Biochemist: Which surface of the target does this minibinder cover? The target is the chemotaxis protein CheW from Zooshikella: MDKQYLCFHLNGEYFVHSVSSIREVMPYLEPTPVPGSPDIVEGVLNIRGNVVSIISAQKLFNLNKSQTSVDSCIIIFDSQSDLYGLSVDAVDEIVTFNQSKMHVSEAENDLSKSPFIRGTVKHSKGLLIIVDFMNLLVIEQNTLRGG

The starting binder is: DRNFLALALFLLFMKYADRFYPGARVSVDLDDEDGVYFEFRRPVKDKDGNEVEVTVDLFFNFEDIKNKADIEALLERFEEALEELEERKEELQQ

Co-folded model of the target and the binder:
Amino acid sequence: MDKQYLCFHLNGEYFVHSVSSIREVMPYLEPTPVPGSPDIVEGVLNIRGNVVSIISAQKLFNLNKSQTSVDSCIIIFDSQSDLYGLSVDAVDEIVTFNQSKMHVSEAENDLSKSPFIRGTVKHSKGLLIIVDFMNLLVIEQNTLRGG
Amino acid sequence: DRNFLALALFLLFMKYADRFYPGARVSVDLDDEDGVYFEFRRPVKDKDGNEVEVTVDLFFNFEDIKNKADIEALLERFEEALEELEERKEELQQ
């Protein structure tokens, strides 16, 4: 069964996430910093009356620091308990593939230990890194409540 | 799939606006069960030097899109929204 994914960029790499949990995509707006918040949290934005935490995807995946550009976007995800924003370098396209074609990392002791990476898939544009942020509750408990 | 349709339209509108209406910014909001909101925004300075933001909103009900003619009408409404954004910008700069 083929599923649709939104492709976005982080530090020159292509990431994809299922479209089903996406609530909003908007151009980057600088979040309001929250003193004492974890390093991966850029701050908060008021989005249609909701205070939404904005997480840096680059920091979440321990990538090199990058500068915000005109192409930067915020993707708002609906986690079961709350809304979270993820700042990314750009959004690109929608891609379709069957999850059965996904390569899951063989090495459990491999460098890709992020709880959000599910695997990779080959695509005409290159290797796509499949992520799933529906378990942001773990991040919320360990990271966003660090105050 | 409503999320797929909404995001596909968003990407189309964003790329079109980037190419033909530079400085216009597009966002998509999927909160409504029946349809999708697009917001078109442009920060401008008026004649007095004040920074203002011009916005135009567009709502599409998914059930109104059933055939090719409905898609063509959708694209026409998108174009009209971008033209309105430019007109409001020009009025503020007069």

Structural biologist: A patch made mostly of strands. The binder's first helix lies across the target's Val19, Ile22, Val25 and Val91 to Ile94, while its first strand pairs with the target's Arg23 to Val25. All structures and binding outcomes here are predictions, with no measured affinity behind them. Each step is compared with the template, the best design so far.

Biochemist: What is the predicted verdict on the binder swaps p.Val28Ile and p.Leu74Asn?

Structural biologist: Unfavourable; binding goes down, and no reliable pose emerges. Val28 pairs its backbone with the target's Val25 and rests against it. Leu74, in the third helix, has no steady target contact, so a polar replacement might disturb the fold, but the effects can't be separated.

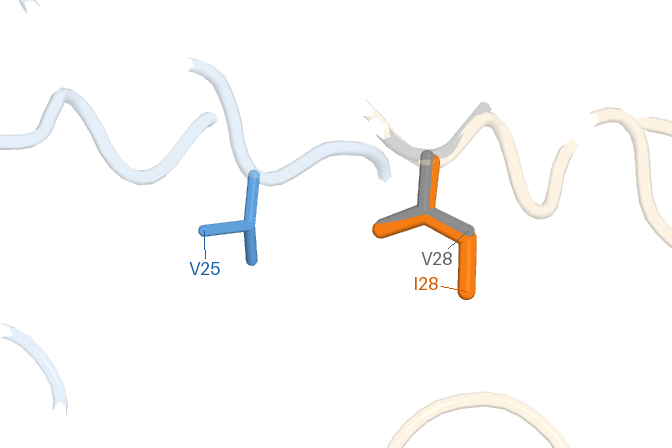
Binder swap p.Val28Ile beside target Val25, with the old side chain gray, the new one orange and the target blue. Throughout, dashed lines are the polar contacts of just the one model drawn; the description keeps to bonds found in a majority of the models.

Biochemist: With p.Leu11Arg and p.Arg25Lys, is modelled binding tightened or loosened?

Structural biologist: Greatly loosened, by the look of it, with no trustworthy pose. Leu11 nestles against the target's Val91 to Ile94, where a long, charged side chain probably fits poorly. Arg25's contacts with target Pro27 and the Tyr28 backbone may also suffer.

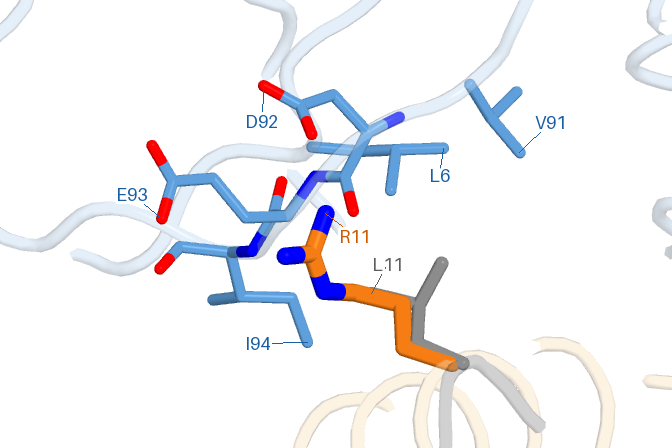
Binder swap p.Leu11Arg, overlaid on the template's pose, near target Leu6 and Val91 to Ile94.

Biochemist: Do p.Leu7Lys and p.Leu30Glu give better predicted affinity than the template has?

Structural biologist: No, far poorer, and the binder can't be placed reliably. Leu7 sits against the target's Val19, Ile22 and Ile94; Leu30 lies along target Arg23, their backbones hydrogen-bonded. Burying a charge at either position could be costly.

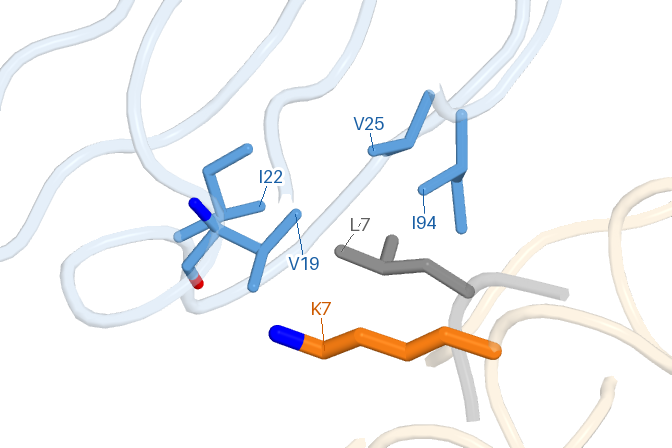
Binder swap p.Leu7Lys, overlaid on the template's pose, near target Val19, Ile22, Val25 and Ile94.

Biochemist: How would you judge p.Phe10Leu with p.Val28Asn?

Structural biologist: Very unfavourable; predicted binding drops, leaving the pose uncertain. Both original residues touch the target's Val25. Shrinking one and making the other polar plausibly strips away its hydrophobic cover.

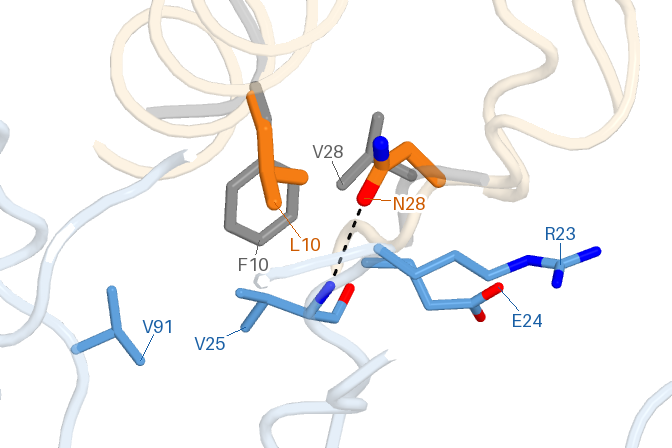
Binder swaps p.Phe10Leu and p.Val28Asn near target Arg23, Glu24, Val25 and Val91.

Biochemist: Does p.Asp1Ser tighten or loosen the modelled binding?

Structural biologist: Seemingly neither, so the template stays. The terminal aspartate only brushes the target's Gln4 and Val19, and serine just grazes Gln4. Little appears to depend on that charge.

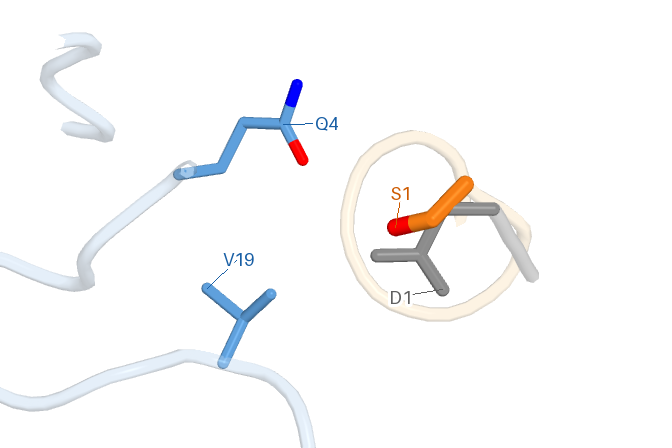
Binder swap p.Asp1Ser near target Gln4 and Val19.

Biochemist: Is affinity expected to improve with p.Phe4Gly and p.Asp70Leu?

Structural biologist: Yes, better predicted affinity, and this becomes the template. Phe4 leans on the target's Gln4 and Ile94, whereas glycine hardly reaches them. Position 70 makes no steady target contact either way. The contacts don't explain the gain; removing the ring may let the first helix settle, or leucine may suit the third helix better.

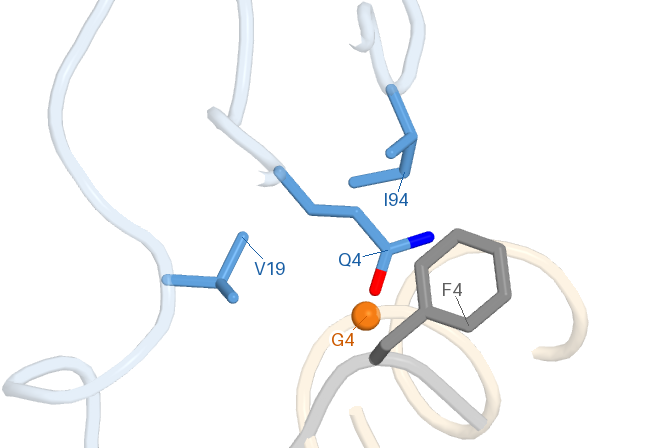
Binder swap p.Phe4Gly near target Gln4, Val19 and Ile94.

Biochemist: What verdict do p.Ala8Val and p.Phe10Tyr get?

Structural biologist: Strongly unfavourable; computed binding falls, and no dependable pose remains. Ala8 skims the target's Ile94, and Phe10 meets target Val25. Valine's branching is awkward in a helix, and tyrosine adds a hydroxyl to accommodate, but this pair can't show which matters.

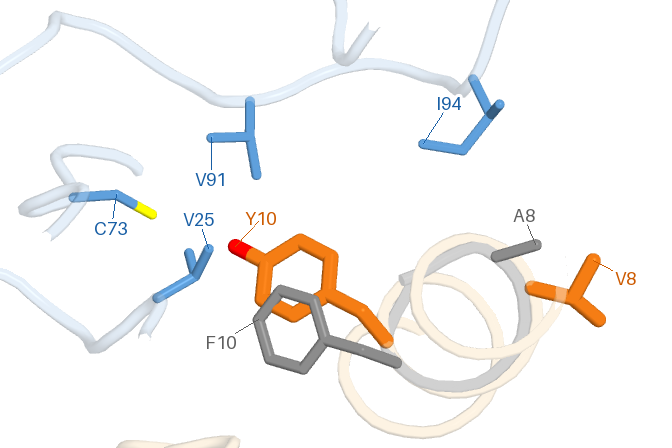
Binder swaps p.Ala8Val and p.Phe10Tyr, overlaid on the template's pose, near target Val25, Cys73, Val91 and Ile94.

Biochemist: With p.Arg25Gly, is predicted binding tighter or looser?

Structural biologist: Tighter, by the look of it, so the swap is carried forward. Arginine, on the first strand, touches the target's Pro27 and hydrogen-bonds to the Tyr28 backbone; glycine keeps only a faint touch on Pro27. Lost contacts can't account for that, though less bulk or more backbone freedom might help the strand sit.

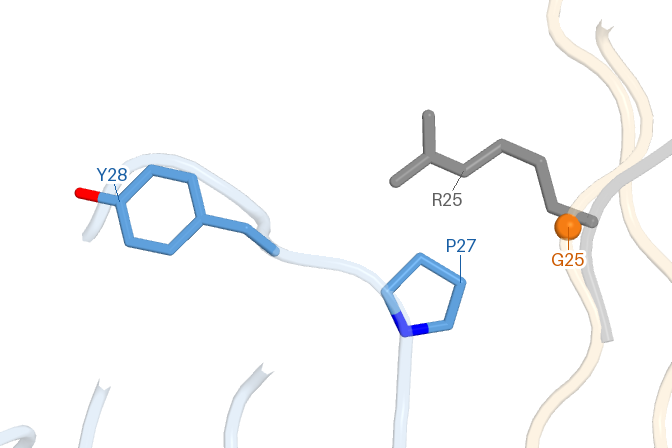
Binder swap p.Arg25Gly near target Pro27 and Tyr28.

Biochemist: Do p.Ala8Asp and p.Asp29Ile beat the template's predicted affinity?

Structural biologist: Yes, and both join the template. Asp8 makes fuller contact with the target's Ile94 than alanine does. Asp29 forms a salt bridge with target Arg48 but sits near the negative Glu24; isoleucine lies against both without that repulsion. Either swap could help, even though binder Leu7 loses target Ile22, Leu11 loses Ile94, and binder Asp31 loses its salt bridge to target Arg23.

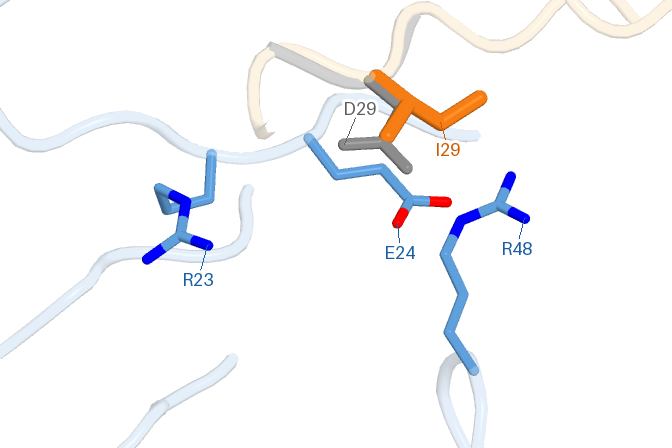
Binder swap p.Asp29Ile near target Arg23, Glu24 and Arg48.

Biochemist: What is your verdict on p.Leu30Ile with p.Arg41Asn?

Structural biologist: Neutral; modelled binding is flat, and neither is kept. Ile30 preserves the backbone bond and contact with the target's Arg23 but lets go of Ile22. Perhaps in compensation, binder Leu7 and Leu11 regain their lost contacts, and Asn3 bonds to the target's Ser20 backbone. Position 41 has no steady target contact.

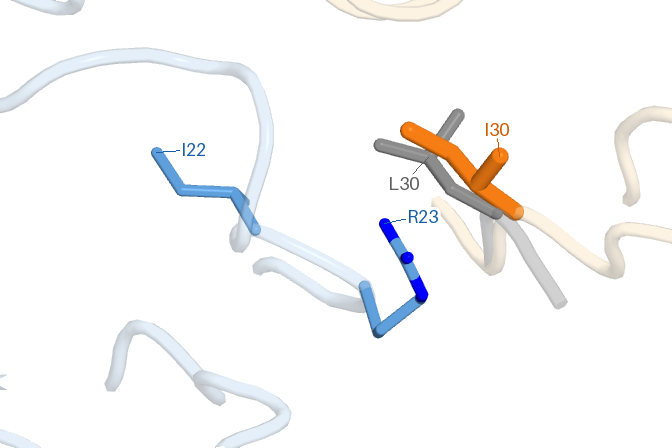
Binder swap p.Leu30Ile near target Ile22 and Arg23.

Biochemist: Does p.Asn3His tighten or loosen things in the prediction?

Structural biologist: Apparently neither; Asn3 stays. Both residues touch the target's Val19 and hydrogen-bond to its backbone. Histidine also bonds to the backbone of target Ile22, while binder Leu30 loses touch with that residue, which may make it an even trade.

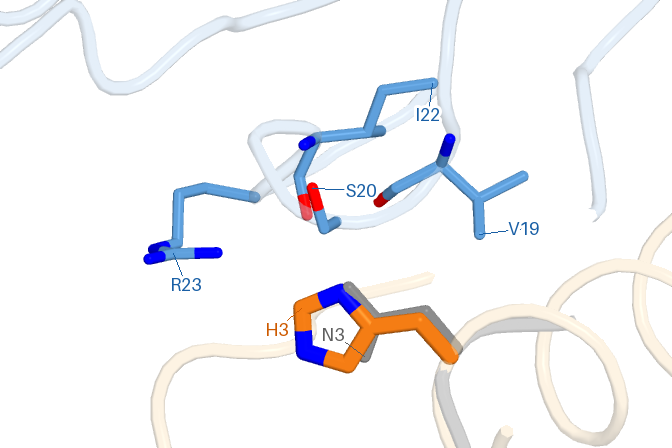
Binder swap p.Asn3His near target Val19, Ser20, Ile22 and Arg23.

Biochemist: Would p.Val28Ile with p.Ile29Asp improve on the template's computed affinity?

Structural biologist: No, it comes out poorer. Ile28 keeps valine's pairing and contact with the target's Val25, and binder Leu11 regains target Ile94. Asp29 restores the salt bridge to target Arg48, but also the like charge beside Glu24, which makes it the likelier cause.

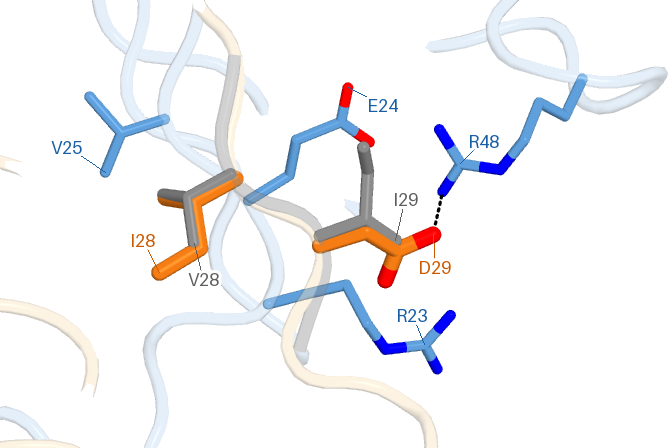
Binder swaps p.Val28Ile and p.Ile29Asp near target Arg23, Glu24, Val25 and Arg48.

Biochemist: How do you rate p.Leu30Glu with p.Glu39Ala?

Structural biologist: Very unfavourable; predicted binding goes down, with no credible pose. Leu30 covers the target's Ile22 and Arg23, while Glu39 has no steady target contact. Both variants carrying Glu30 fare badly, suggesting that this spot needs a hydrophobic side chain despite the arginine nearby, although neither isolates the swap.

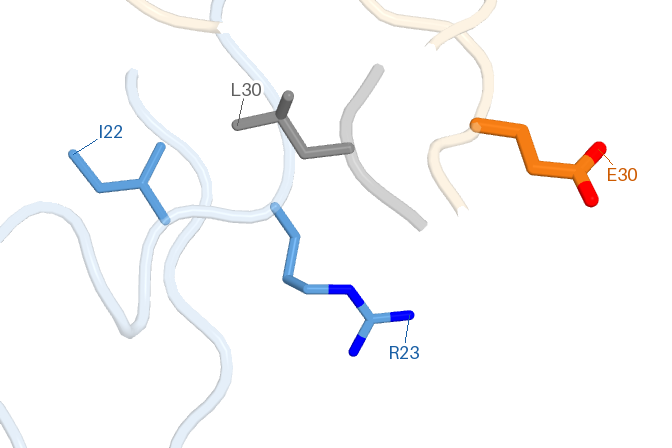
Binder swap p.Leu30Glu, overlaid on the template's pose, near target Ile22 and Arg23.

Biochemist: With p.Met14Lys and p.Glu76Arg, is modelled binding tightened or loosened?

Structural biologist: Tightened, it appears, giving a new template. Lys14 rests on the target's Val91 as methionine does, presumably through its hydrocarbon stem. Position 76, in the third helix, makes no steady target contact before or after. The contacts leave the gain unexplained, and neither swap can take sole credit.

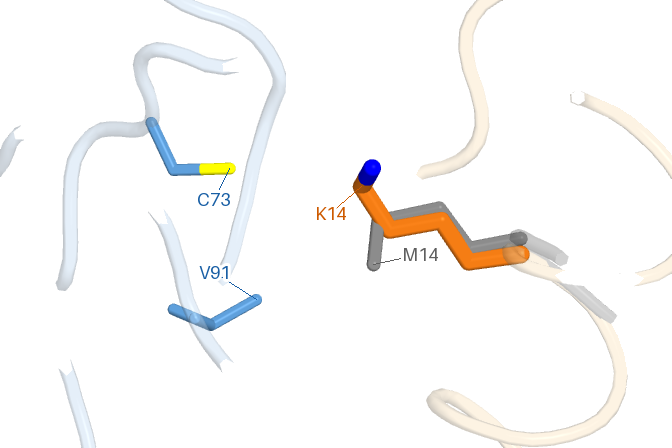
Binder swap p.Met14Lys near target Cys73 and Val91.

Biochemist: Do p.Asp1Ser and p.Ile29Asp raise the predicted affinity?

Structural biologist: No, they lower it. Ser1 now hydrogen-bonds to the target's Gln4, binder Leu7 regains target Ile22, and binder Asp31 bridges to target Arg23. Yet Asp29 again sits beside the target's Glu24 while bridging to Arg48. Since p.Asp1Ser alone is neutral on the starting design, the evidence points to Asp29.

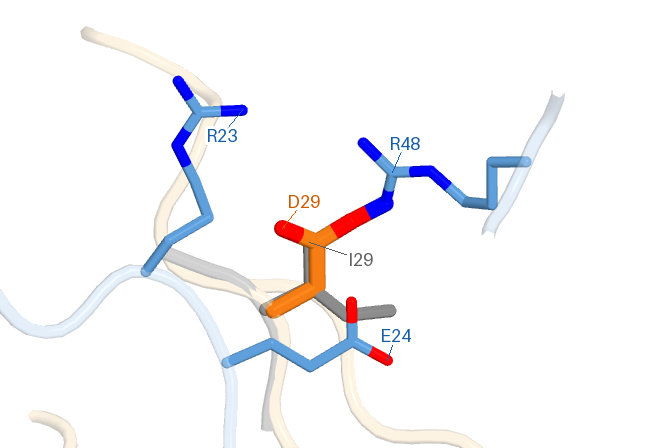
Binder swap p.Ile29Asp near target Arg23, Glu24 and Arg48.

Biochemist: What is the verdict on p.Ala73Arg?

Structural biologist: Neutral; expected binding is unchanged, and the template stands. Neither side chain makes steady contact with the target from this third-helix position, so the added charge probably has little to act on.

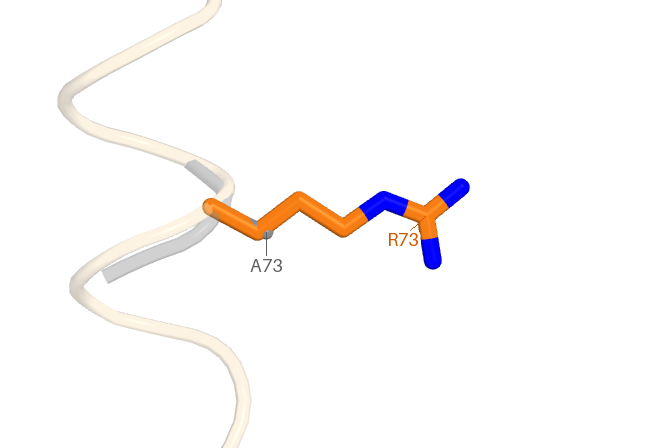
Binder swap p.Ala73Arg, with no target residue close enough to draw.

Biochemist: Is computed binding tighter or looser with p.Val26Ile?

Structural biologist: Seemingly neither, so valine stays. Both side chains suit a strand, and both only skim the target's Val25, Met26 and Pro27. The extra carbon appears to find nothing to grip.

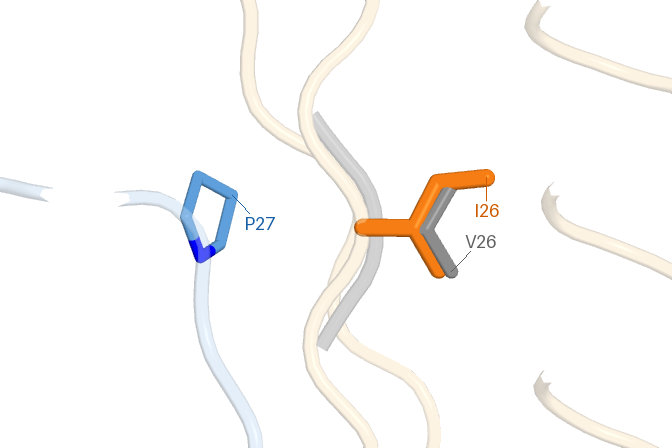
Binder swap p.Val26Ile near target Pro27.

Biochemist: Do p.Phe10Tyr and p.Val28Ile give better predicted affinity than the template has?

Structural biologist: No, about equal, and neither is adopted. Both keep their contact with the target's Val25, and the backbone pairing holds. They are tolerated together here, so their earlier setbacks may reflect the accompanying swaps or the different templates.

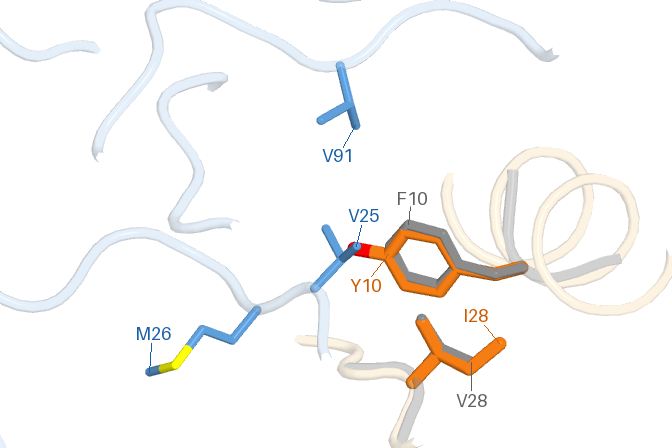
Binder swaps p.Phe10Tyr and p.Val28Ile near target Val25, Met26 and Val91.

Biochemist: Which design comes out best overall?

Structural biologist: The one carrying p.Phe4Gly, p.Ala8Asp, p.Met14Lys, p.Arg25Gly, p.Asp29Ile, p.Asp70Leu and p.Glu76Arg. It is predicted to bind far better than the start, with a confidently modelled interface. Its sequence is: DRNGLALDLFLLFKKYADRFYPGAGVSVILDDEDGVYFEFRRPVKDKDGNEVEVTVDLFFNFEDIKNKALIEALLRRFEEALEELEERKEELQQ

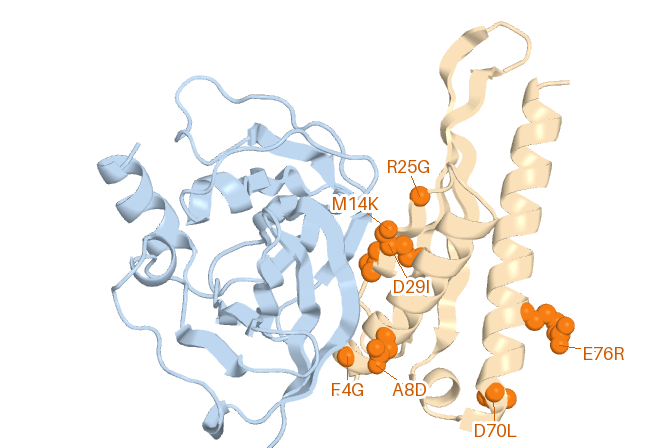
The final complex, with the target pale blue, the binder pale orange and side chains that differ from the start as orange spheres.

Biochemist: So what does this target want from a binder?

Structural biologist: The predictions favour a hydrophobic helix face beside a paired strand. On the helix, that means Leu7 against the target's Val19 and Ile94, Leu11 against its Val91 to Ile94, and an aromatic residue at 10 over its Val25. Binder position 3 suits a hydrogen-bond donor for the target backbone around Val19, while Asp8 and Lys14 fit against target Ile94 and Val91.

Along the strand, they favour valine or isoleucine at 28, paired with target Val25; isoleucine at 29, against target Glu24 and Arg48; and leucine or isoleucine at 30, paired with target Arg23. Glycine serves at binder positions 4 and 25, so more contact isn't automatically better.

They argue against aspartate at 29, despite its salt bridge. Charges at 7, 11 or 30, asparagine at 28, leucine at 10 and valine at 8 also look best avoided, though each appears only alongside another swap.